Side-chain recognition between a nanobody and an Mth938-like protein

The target is an Mth938-like domain-containing protein from Alphaproteobacteria.

Target sequence: MRSVPEVSERFLPERALIDSYGNGGFRFAGMSHQGSLLILADGMHAWRPGRFADVGLADFATVLSAGKQPAFLLFGTGATMHLPSPHLMQAFAEAGTALEAMTTGAAVRTYNILLAEKRDVAAALLAVELAR

Starting nanobody, numbered sequentially along the chain: QVQLVESGGGVVQAGGSLRLSCAASGSLRGVFKLAWYRQAPGNVRRLVAAIYVIIDKTNYEDSVRGRFTISRDNAENTVSLQMNSLKPEDTAIYYCNVRRWSPSGNTLETSWGQGTQVTVSS

Predicted structure:
């Protein structure tokens, strides 16, 4: 019998400011997380993709099928800015969640400002080696 | 609601320059993003350049980096795109884009201009 698919590991029950990033990971709330980060209303989660080329529509399924859609998702595309596929843009438009792609560094800075302003922001952040 | 009107498009030879301008009906102070997008025939609209006002940062698509410069003038409520070293691949309809918070502050609202044609001949 196949086991129930594991949902993304959740580190915290709520969003936290990102204290630093780099070396393939992120620090928040006194923790270090190696790998990419998915931030939703219900907390900070491990995110599967390591590089932009590995990102597919399925990697946003938790965001796009959530009972309560975030108003806005920041997509940190890594060290350089990459444009989301038309298919992904259409899926977000249909869900009613604004999608904004930028470098991971820009996304971290923007996320922290918006969270501090108590805005309804989600983030999907590819990890990078060098902080910018 | 912000109304946006683009101007400055036209036909230019490869290697030439154009400056696009986008006039806004209201203040561009405090908006989330100011941007130019383009749409080539048979393709989807894609980002060319953006000013992320909240973090005071610009970003460019790789194919235009070093050739195009986005700027804004808060006093004139305009955003501009200086396009140098134009190539036939830059041929597209160029659209001005603004994202700003709704009056309630709960959503981001998006405004688009009607577009201005840029045609680069070889």
């Amino acid at each position: 019998m196949r086991s129930v698919p594991e949902v993304s590991e959740r580190f915290l029950p709520e969003r936290a400011l990102i204290d630093s990033y780099g070396n393939g990971g992120f620090r928040f709330a006194g923790m270090s997380h190696q790998g990419s980060l998915l931030i939703l209303a219900d907390g900070m989660h491990a995110w599967r993709p390591g590089r932009f080329a590995d990102v597919g529509l399925a990697d946003f399924a938790t965001v796009l099928s959530a009972g309560k859609q975030p108003a806005f998702l920041l997509f940190g595309t890594g060290a350089t800015m990459h444009l989301p596929s038309p298919h992904l843009m259409q899926a977000f438009a249909e869900a009613g969640t604004a999608l904004e792609a930028m470098t991971t560094g820009a996304a971290v800075r923007t996320y922290n400002i918006l969270l501090a302003e108590k805005r309804d922001v989600a983030a999907a952040l590819l990890a990078v080696e060098l902080a910018r | 609601q912000v109304q946006l009107v683009e101007s400055g498009g036209g036909v230019v030879q490869a290697g030439g320059s154009l400056r696009l301008s986008c006039a806004a009906s209201g203040s561009l102070r405090g908006v989330f993003k100011l941007a130019w997008y383009r749409q080539a025939p048979g393709n989807v609209r894609r980002l060319v350049a953006a000013i992320y006002v909240i973090i005071d940062k610009t970003n460019y698509e790789d194919s235009v980096r070093g050739r195009f410069t986005i700027s804004r003038d808060n006093a004139e409520n305009t955003v501009s795109l200086q396009m140098n070293s134009l190539k036939p691949e830059d041929t597209a309809i160029y659209y001005c884009n603004v994202r700003r918070w709704s009056p309630s502050g709960n959503t981001l609202e998006t405004s688009w201009g009607q577009g201005t044609q840029v045609t680069v001949s070889s």

All structures and binding effects described here are predicted by computation, and none has been measured.

The first step changes binder Ile54 to Phe and Ile55 to Leu, both in CDR2. The variant comes out far behind in the prediction, so the starting design remains the template, the best design so far and the basis for the next comparison. In the template, Ile54 rests against target Ile113 and Leu114, while Ile55 lies on target Ala106, Arg109 and Thr110 and hydrogen bonds through its backbone to Arg109. The variant cannot be placed reliably on the target. Both replacements are hydrophobic, which suggests that this helical surface is sensitive to shape.

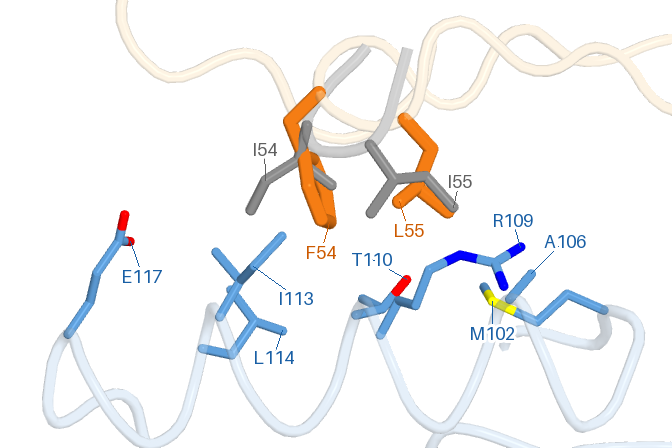
Ile54 to Phe and Ile55 to Leu beside target Ala106, Arg109, Thr110, Ile113 and Leu114, with old side chains in gray, new ones in orange and target residues in blue. The close-ups each come from a single predicted structure, whose polar contacts are dashed; the description keeps to bonds found in a majority of the models.

The second step changes Tyr52 to Phe and Lys57 to Glu in the same binder loop. The pair is predicted to be strongly beneficial and becomes the template. Lys57 holds a positive charge near target Arg109, and glutamate replaces that repulsion with a salt bridge. Phe52 gives up the tyrosine's hydrogen bonds to target Glu100 and the Ala101 backbone, but keeps the ring against Glu100 and Met102. Binder Asn59 also gains a hydrogen bond to the backbone of target Thr103. The charge reversal is an appealing explanation, although either substitution may contribute.

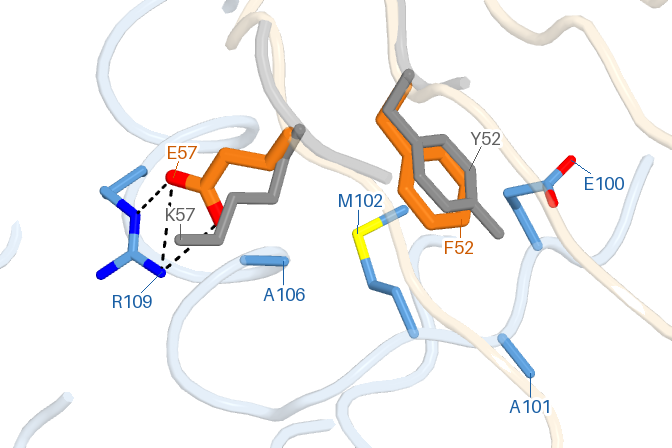
Tyr52 to Phe and Lys57 to Glu with target Glu100, Ala101, Met102 and Arg109.

Next, binder Asn59 to Tyr in CDR2 is combined with Leu108 to Ile in CDR3. The result is predicted to be about neutral, and the template stays. Tyr59 keeps the contact with target Met81 but loses the bond to Thr103. Ile108 still meets target Phe72 and also reaches Ala98. Elsewhere, target Thr110 exchanges its contact with binder Phe32 for one with Ile54, and binder Arg46 and Gly105 lose their links to target Leu83 and Arg119, respectively. Gains and losses appear to balance.

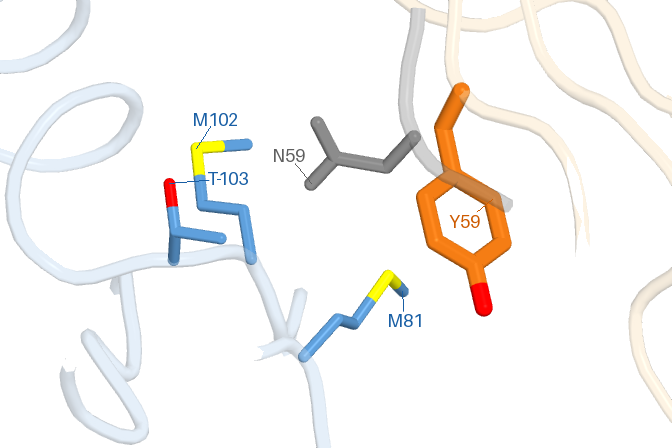
Asn59 to Tyr near target Met81, Met102 and Thr103.

Changing binder Ile55 to Trp and Leu108 to Asp in the fourth step is predicted to be severely deleterious. The original residues cover the target helix around Ala106 and the ring of target Phe72, and no dependable complex emerges without them. Tryptophan may be too bulky for the helix site, and aspartate would be costly to strip of water against an aromatic ring.

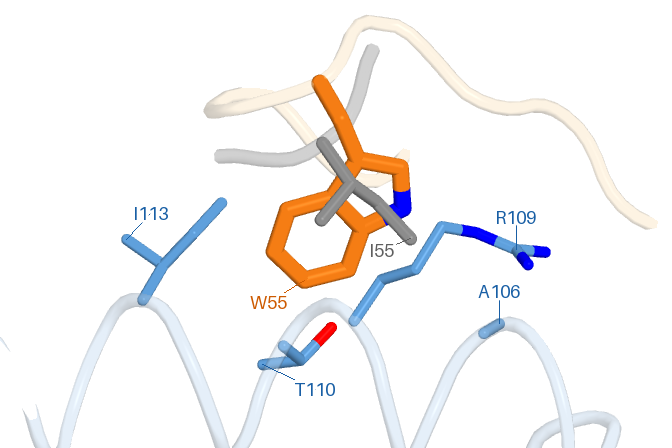
Ile55 to Trp, superimposed on the template's pose, with target Ala106, Arg109, Thr110 and Ile113.

The fifth step joins binder Glu57 to Ala with two CDR3 substitutions, Trp101 to Tyr and Thr107 to Met. The template comes out far ahead of this variant in the prediction. Alanine cannot form the salt bridge to target Arg109. Trp101 spans target Phe72, Leu114 and Arg119, whereas the smaller tyrosine no longer reaches Phe72. Residue 107 only grazes target Ala71 in either form. Binder Arg46 also loses target Leu83, and Asn59 its bond to target Thr103. The missing charge pair and the smaller ring are plausible causes.

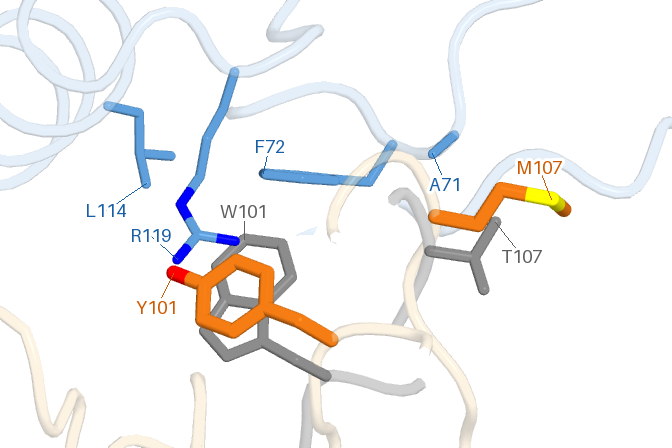
Trp101 to Tyr and Thr107 to Met among target Ala71, Phe72, Leu114 and Arg119.

In the sixth step, binder Ile55 to Leu accompanies Leu108 to Gly, a combination predicted to be very harmful. Glycine removes the side chain that covers target Phe72, while leucine moves the branch point of the side chain facing target Ala106, Arg109 and Thr110. The variant's position is too uncertain to show which change matters more.

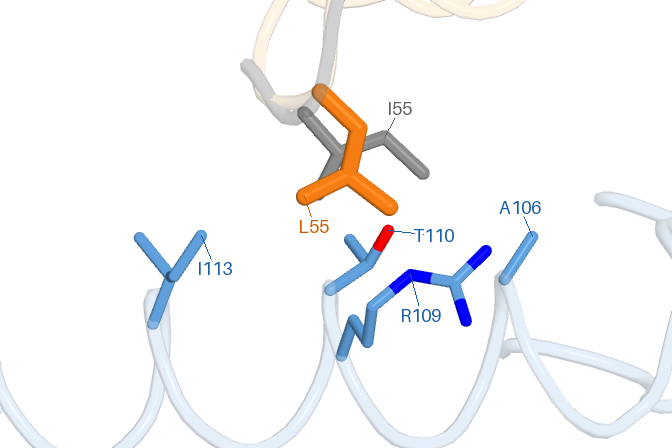
Ile55 to Leu facing target Ala106, Arg109, Thr110 and Ile113.

The seventh step pairs binder Ile55 to Met with Asn106 to Asp in CDR3. It comes out far behind in the prediction, again without a well-defined complex. Asn106 merely brushes target Ala71, whereas Ile55 is seated on the helix, so suspicion falls mainly on the flexible methionine. An effect of the new negative charge cannot be excluded.

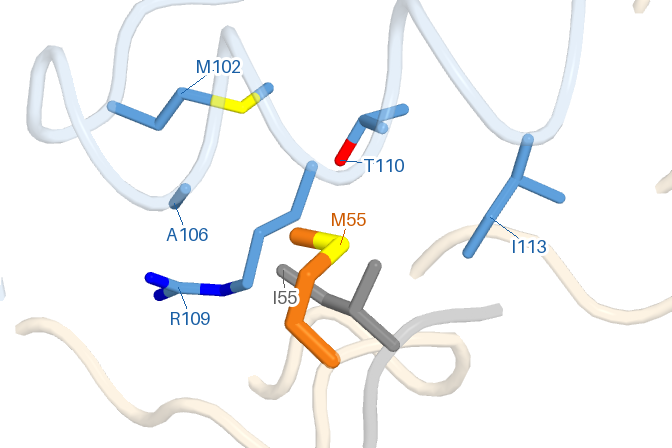
Ile55 to Met with target Met102, Ala106, Arg109, Thr110 and Ile113.

Binder Phe32 to Thr in CDR1 and Gly105 to Ala in CDR3 make up the eighth step, which is predicted to be harmful, though less dramatically. Phe32 lies against target Glu100 and Thr110, and the Gly105 backbone hydrogen bonds to target Arg119. Neither replacement keeps a lasting contact. Binder Ile54 picks up target Thr110, but Trp101 loses target Leu114 and Asn59 its bond to target Thr103. Threonine is probably too short to replace the ring, and alanine may restrict a loop shape that glycine allows.

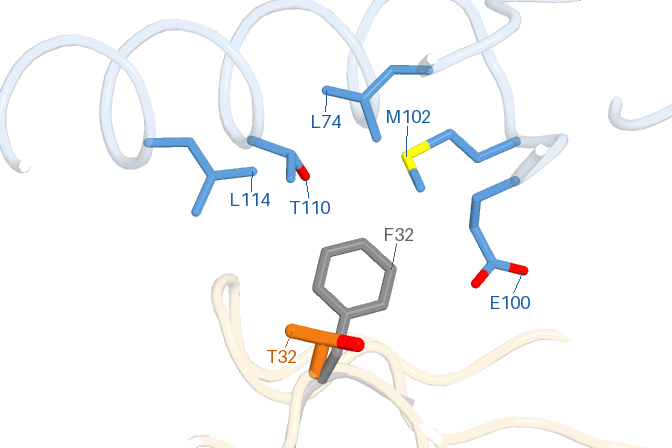
Phe32 to Thr amid target Leu74, Glu100, Met102, Thr110 and Leu114.

The ninth step changes binder Ile55 to Leu and Gly105 to Ser, and the prediction puts it far behind the template. Here the leucine's contacts can be read: it retains target Ala106 and Arg109 but misses Thr110. Ser105 loses the backbone bond to target Arg119, as alanine does, and the bond from binder Asn59 to target Thr103 also disappears. Both substitutions look conservative, yet each position gives up a specific interaction.

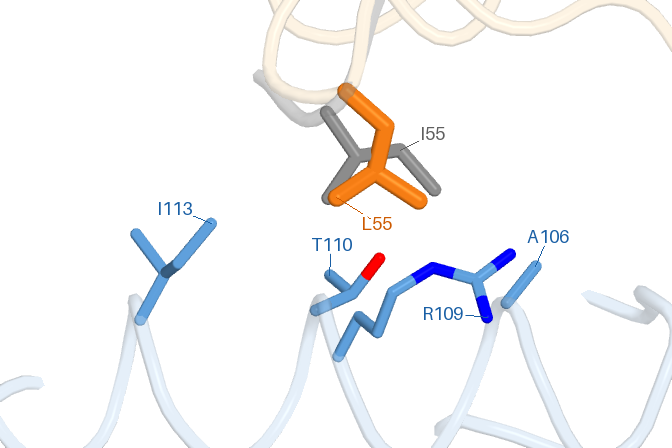
Ile55 to Leu alongside target Ala106, Arg109, Thr110 and Ile113.

The tenth step returns binder Phe52 to Tyr and changes Arg99 to Pro in CDR3. Together they are predicted to be strongly deleterious. Tyrosine recovers its hydrogen bond to the target Ala101 backbone and stays on Met102, but no longer lies against Glu100. Proline forfeits both the arginine's salt bridge with target Glu100 and its hydrogen bond to the backbone of target Leu99. Binder Asn59 again loses its hydrogen bond. Removing the arginine is a likely cost, although the tyrosine may share responsibility.

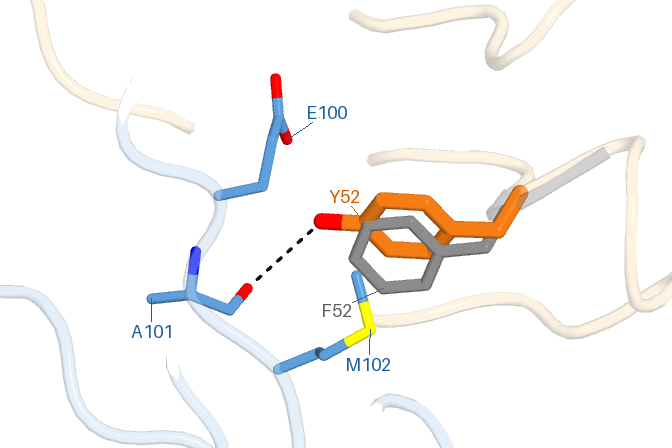
Phe52 to Tyr beside target Glu100, Ala101 and Met102.

With binder Glu57 to Ser, Trp101 to Lys and Leu108 to Ala, the eleventh step comes out far behind in the prediction. No trustworthy arrangement of the two proteins is found, so the explanation rests on the old contacts. Serine cannot match the charge of target Arg109, lysine would bring a positive charge toward target Arg119, and alanine offers little surface to target Phe72.

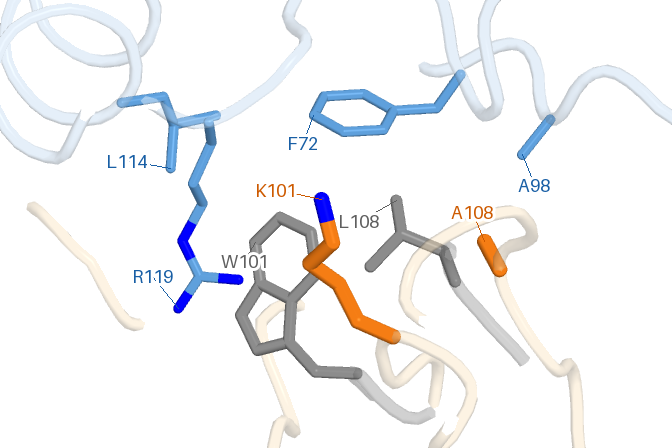
Trp101 to Lys and Leu108 to Ala, superimposed on the template's pose, with target Phe72, Ala98, Leu114 and Arg119.

The twelfth step changes binder Gly30 to Asn in CDR1 and Pro103 to Arg in CDR3. It is predicted to be helpful, and both substitutions enter the template. Neither position has a persistent contact with the target before or after, and the only gain is between framework Arg65 and target Thr80. The contacts do not readily explain the result, though replacing glycine and proline could alter the shapes the loops prefer.

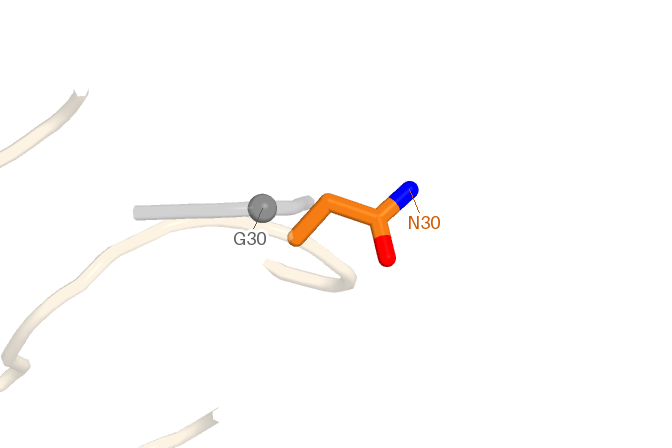
Gly30 to Asn, with no target residue near enough to be drawn.

In the thirteenth step, binder Phe52 to Leu, Ile55 to Met and Leu108 to Met are jointly predicted to be very harmful. In the current template, Phe52 meets target Met102, Ile55 meets target Ala106 and Arg109, and Leu108 meets target Phe72. The variant finds no convincing fit. Since every replacement is nonpolar, hydrophobic character alone seems insufficient for this set of positions.

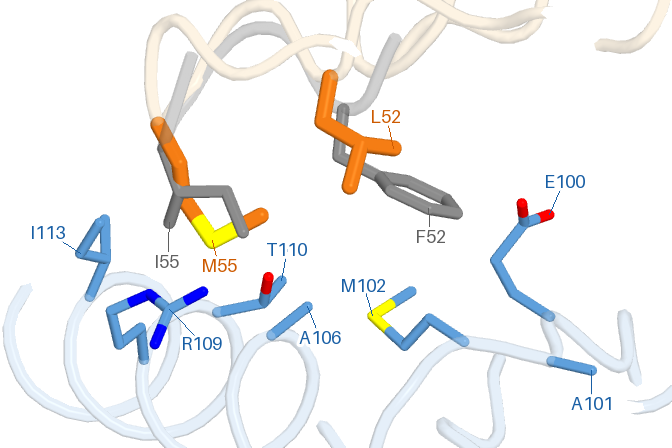
Phe52 to Leu and Ile55 to Met near target Glu100, Met102, Ala106, Arg109 and Thr110.

The fourteenth step combines binder Phe32 to Met with Leu108 to Gly and comes out behind by a wide margin in the prediction. Met32 keeps target Glu100 but trades Thr110 for Phe72, while Gly108 only skims target Phe72 and Ala98. The whole nanobody shifts. Its Phe52 and Ile55 gain target Ala106 and Ile113, respectively, but Val44, Leu47 and Asn59 lose their contacts with Pro86, Leu83 and Met81 of the target. The original side chains may therefore help set the orientation of the entire interface.

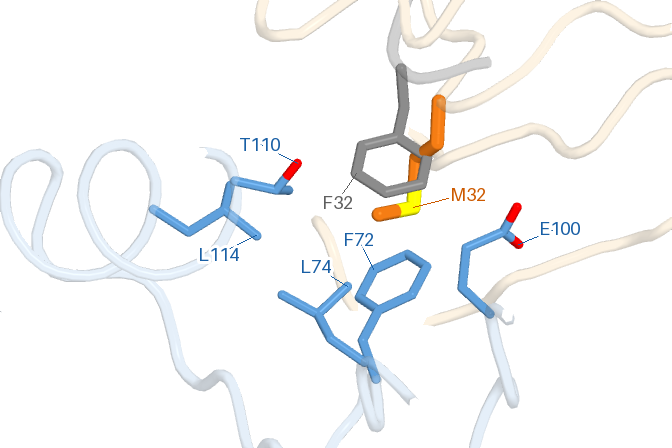
Phe32 to Met with target Phe72, Leu74, Glu100, Thr110 and Leu114.

The fifteenth step changes Asn106 to Arg, Thr107 to Gly and Thr110 to Asp, all in the binder's CDR3. The set is predicted to be beneficial and is carried forward. Arg106 lightly touches target Phe72 as well as Ala71, Gly107 has less contact with Ala71 than threonine does, and binder residue 110 has no stable partner in either form. The clearer gains lie elsewhere: binder Phe32 reaches target Leu74, Leu108 adds target Ala98, and Arg99 shows the hydrogen bond to the target Leu99 backbone seen in earlier templates. This suggests an indirect effect on how the loop sits, which cannot be assigned to any one substitution.

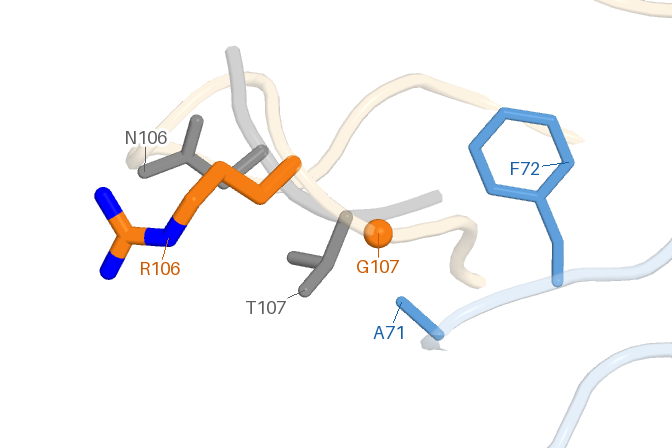
Asn106 to Arg and Thr107 to Gly beside target Ala71 and Phe72.

This template is the best design overall. It carries Gly30 to Asn, Tyr52 to Phe, Lys57 to Glu, Pro103 to Arg, Asn106 to Arg, Thr107 to Gly and Thr110 to Asp. It comes out far ahead of the starting nanobody in the prediction, and its interface is modelled with confidence.

Final sequence: QVQLVESGGGVVQAGGSLRLSCAASGSLRNVFKLAWYRQAPGNVRRLVAAIFVIIDETNYEDSVRGRFTISRDNAENTVSLQMNSLKPEDTAIYYCNVRRWSRSGRGLEDSWGQGTQVTVSS

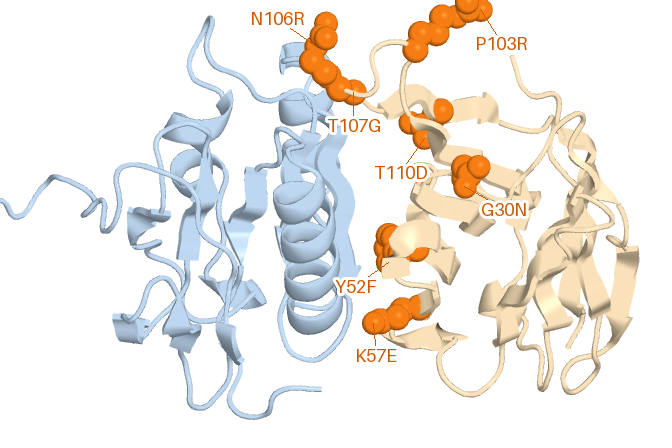
The whole final complex, with the target in pale blue, the binder in pale orange and the side chains that differ from the start as orange spheres.

Against this target, the predictions favor complementary charges set among closely fitted nonpolar side chains. Target Arg109 is best met by an acidic residue at binder position 57, and target Glu100 by the basic Lys33 and Arg99. Isoleucines at binder positions 54 and 55 cover the target helix from Ala106 to Leu114. Aromatic rings are favored at binder Phe32 and Phe52, around target Glu100, and at Trp101, which bridges target Phe72, Leu114 and Arg119. Binder position 108 suits leucine, or apparently isoleucine, against target Phe72, while glycine at 105 preserves the backbone bond to target Arg119. Framework Val44, Arg46 and Leu47 engage the target from Met81 to Pro86, although no step tests them.

The predictions disfavor variants that replace binder Ile55, even with leucine or methionine, as well as those that remove the charges at 57 or 99, shrink or remove the aromatic rings, add a side chain at 105, or put a small or acidic residue at 108. Because substitutions always come in groups, these are patterns across variants and not isolated effects. Once the charges are matched, the predicted gains come from loop positions at or beyond the edge of the interface, with the central contact residues left in place.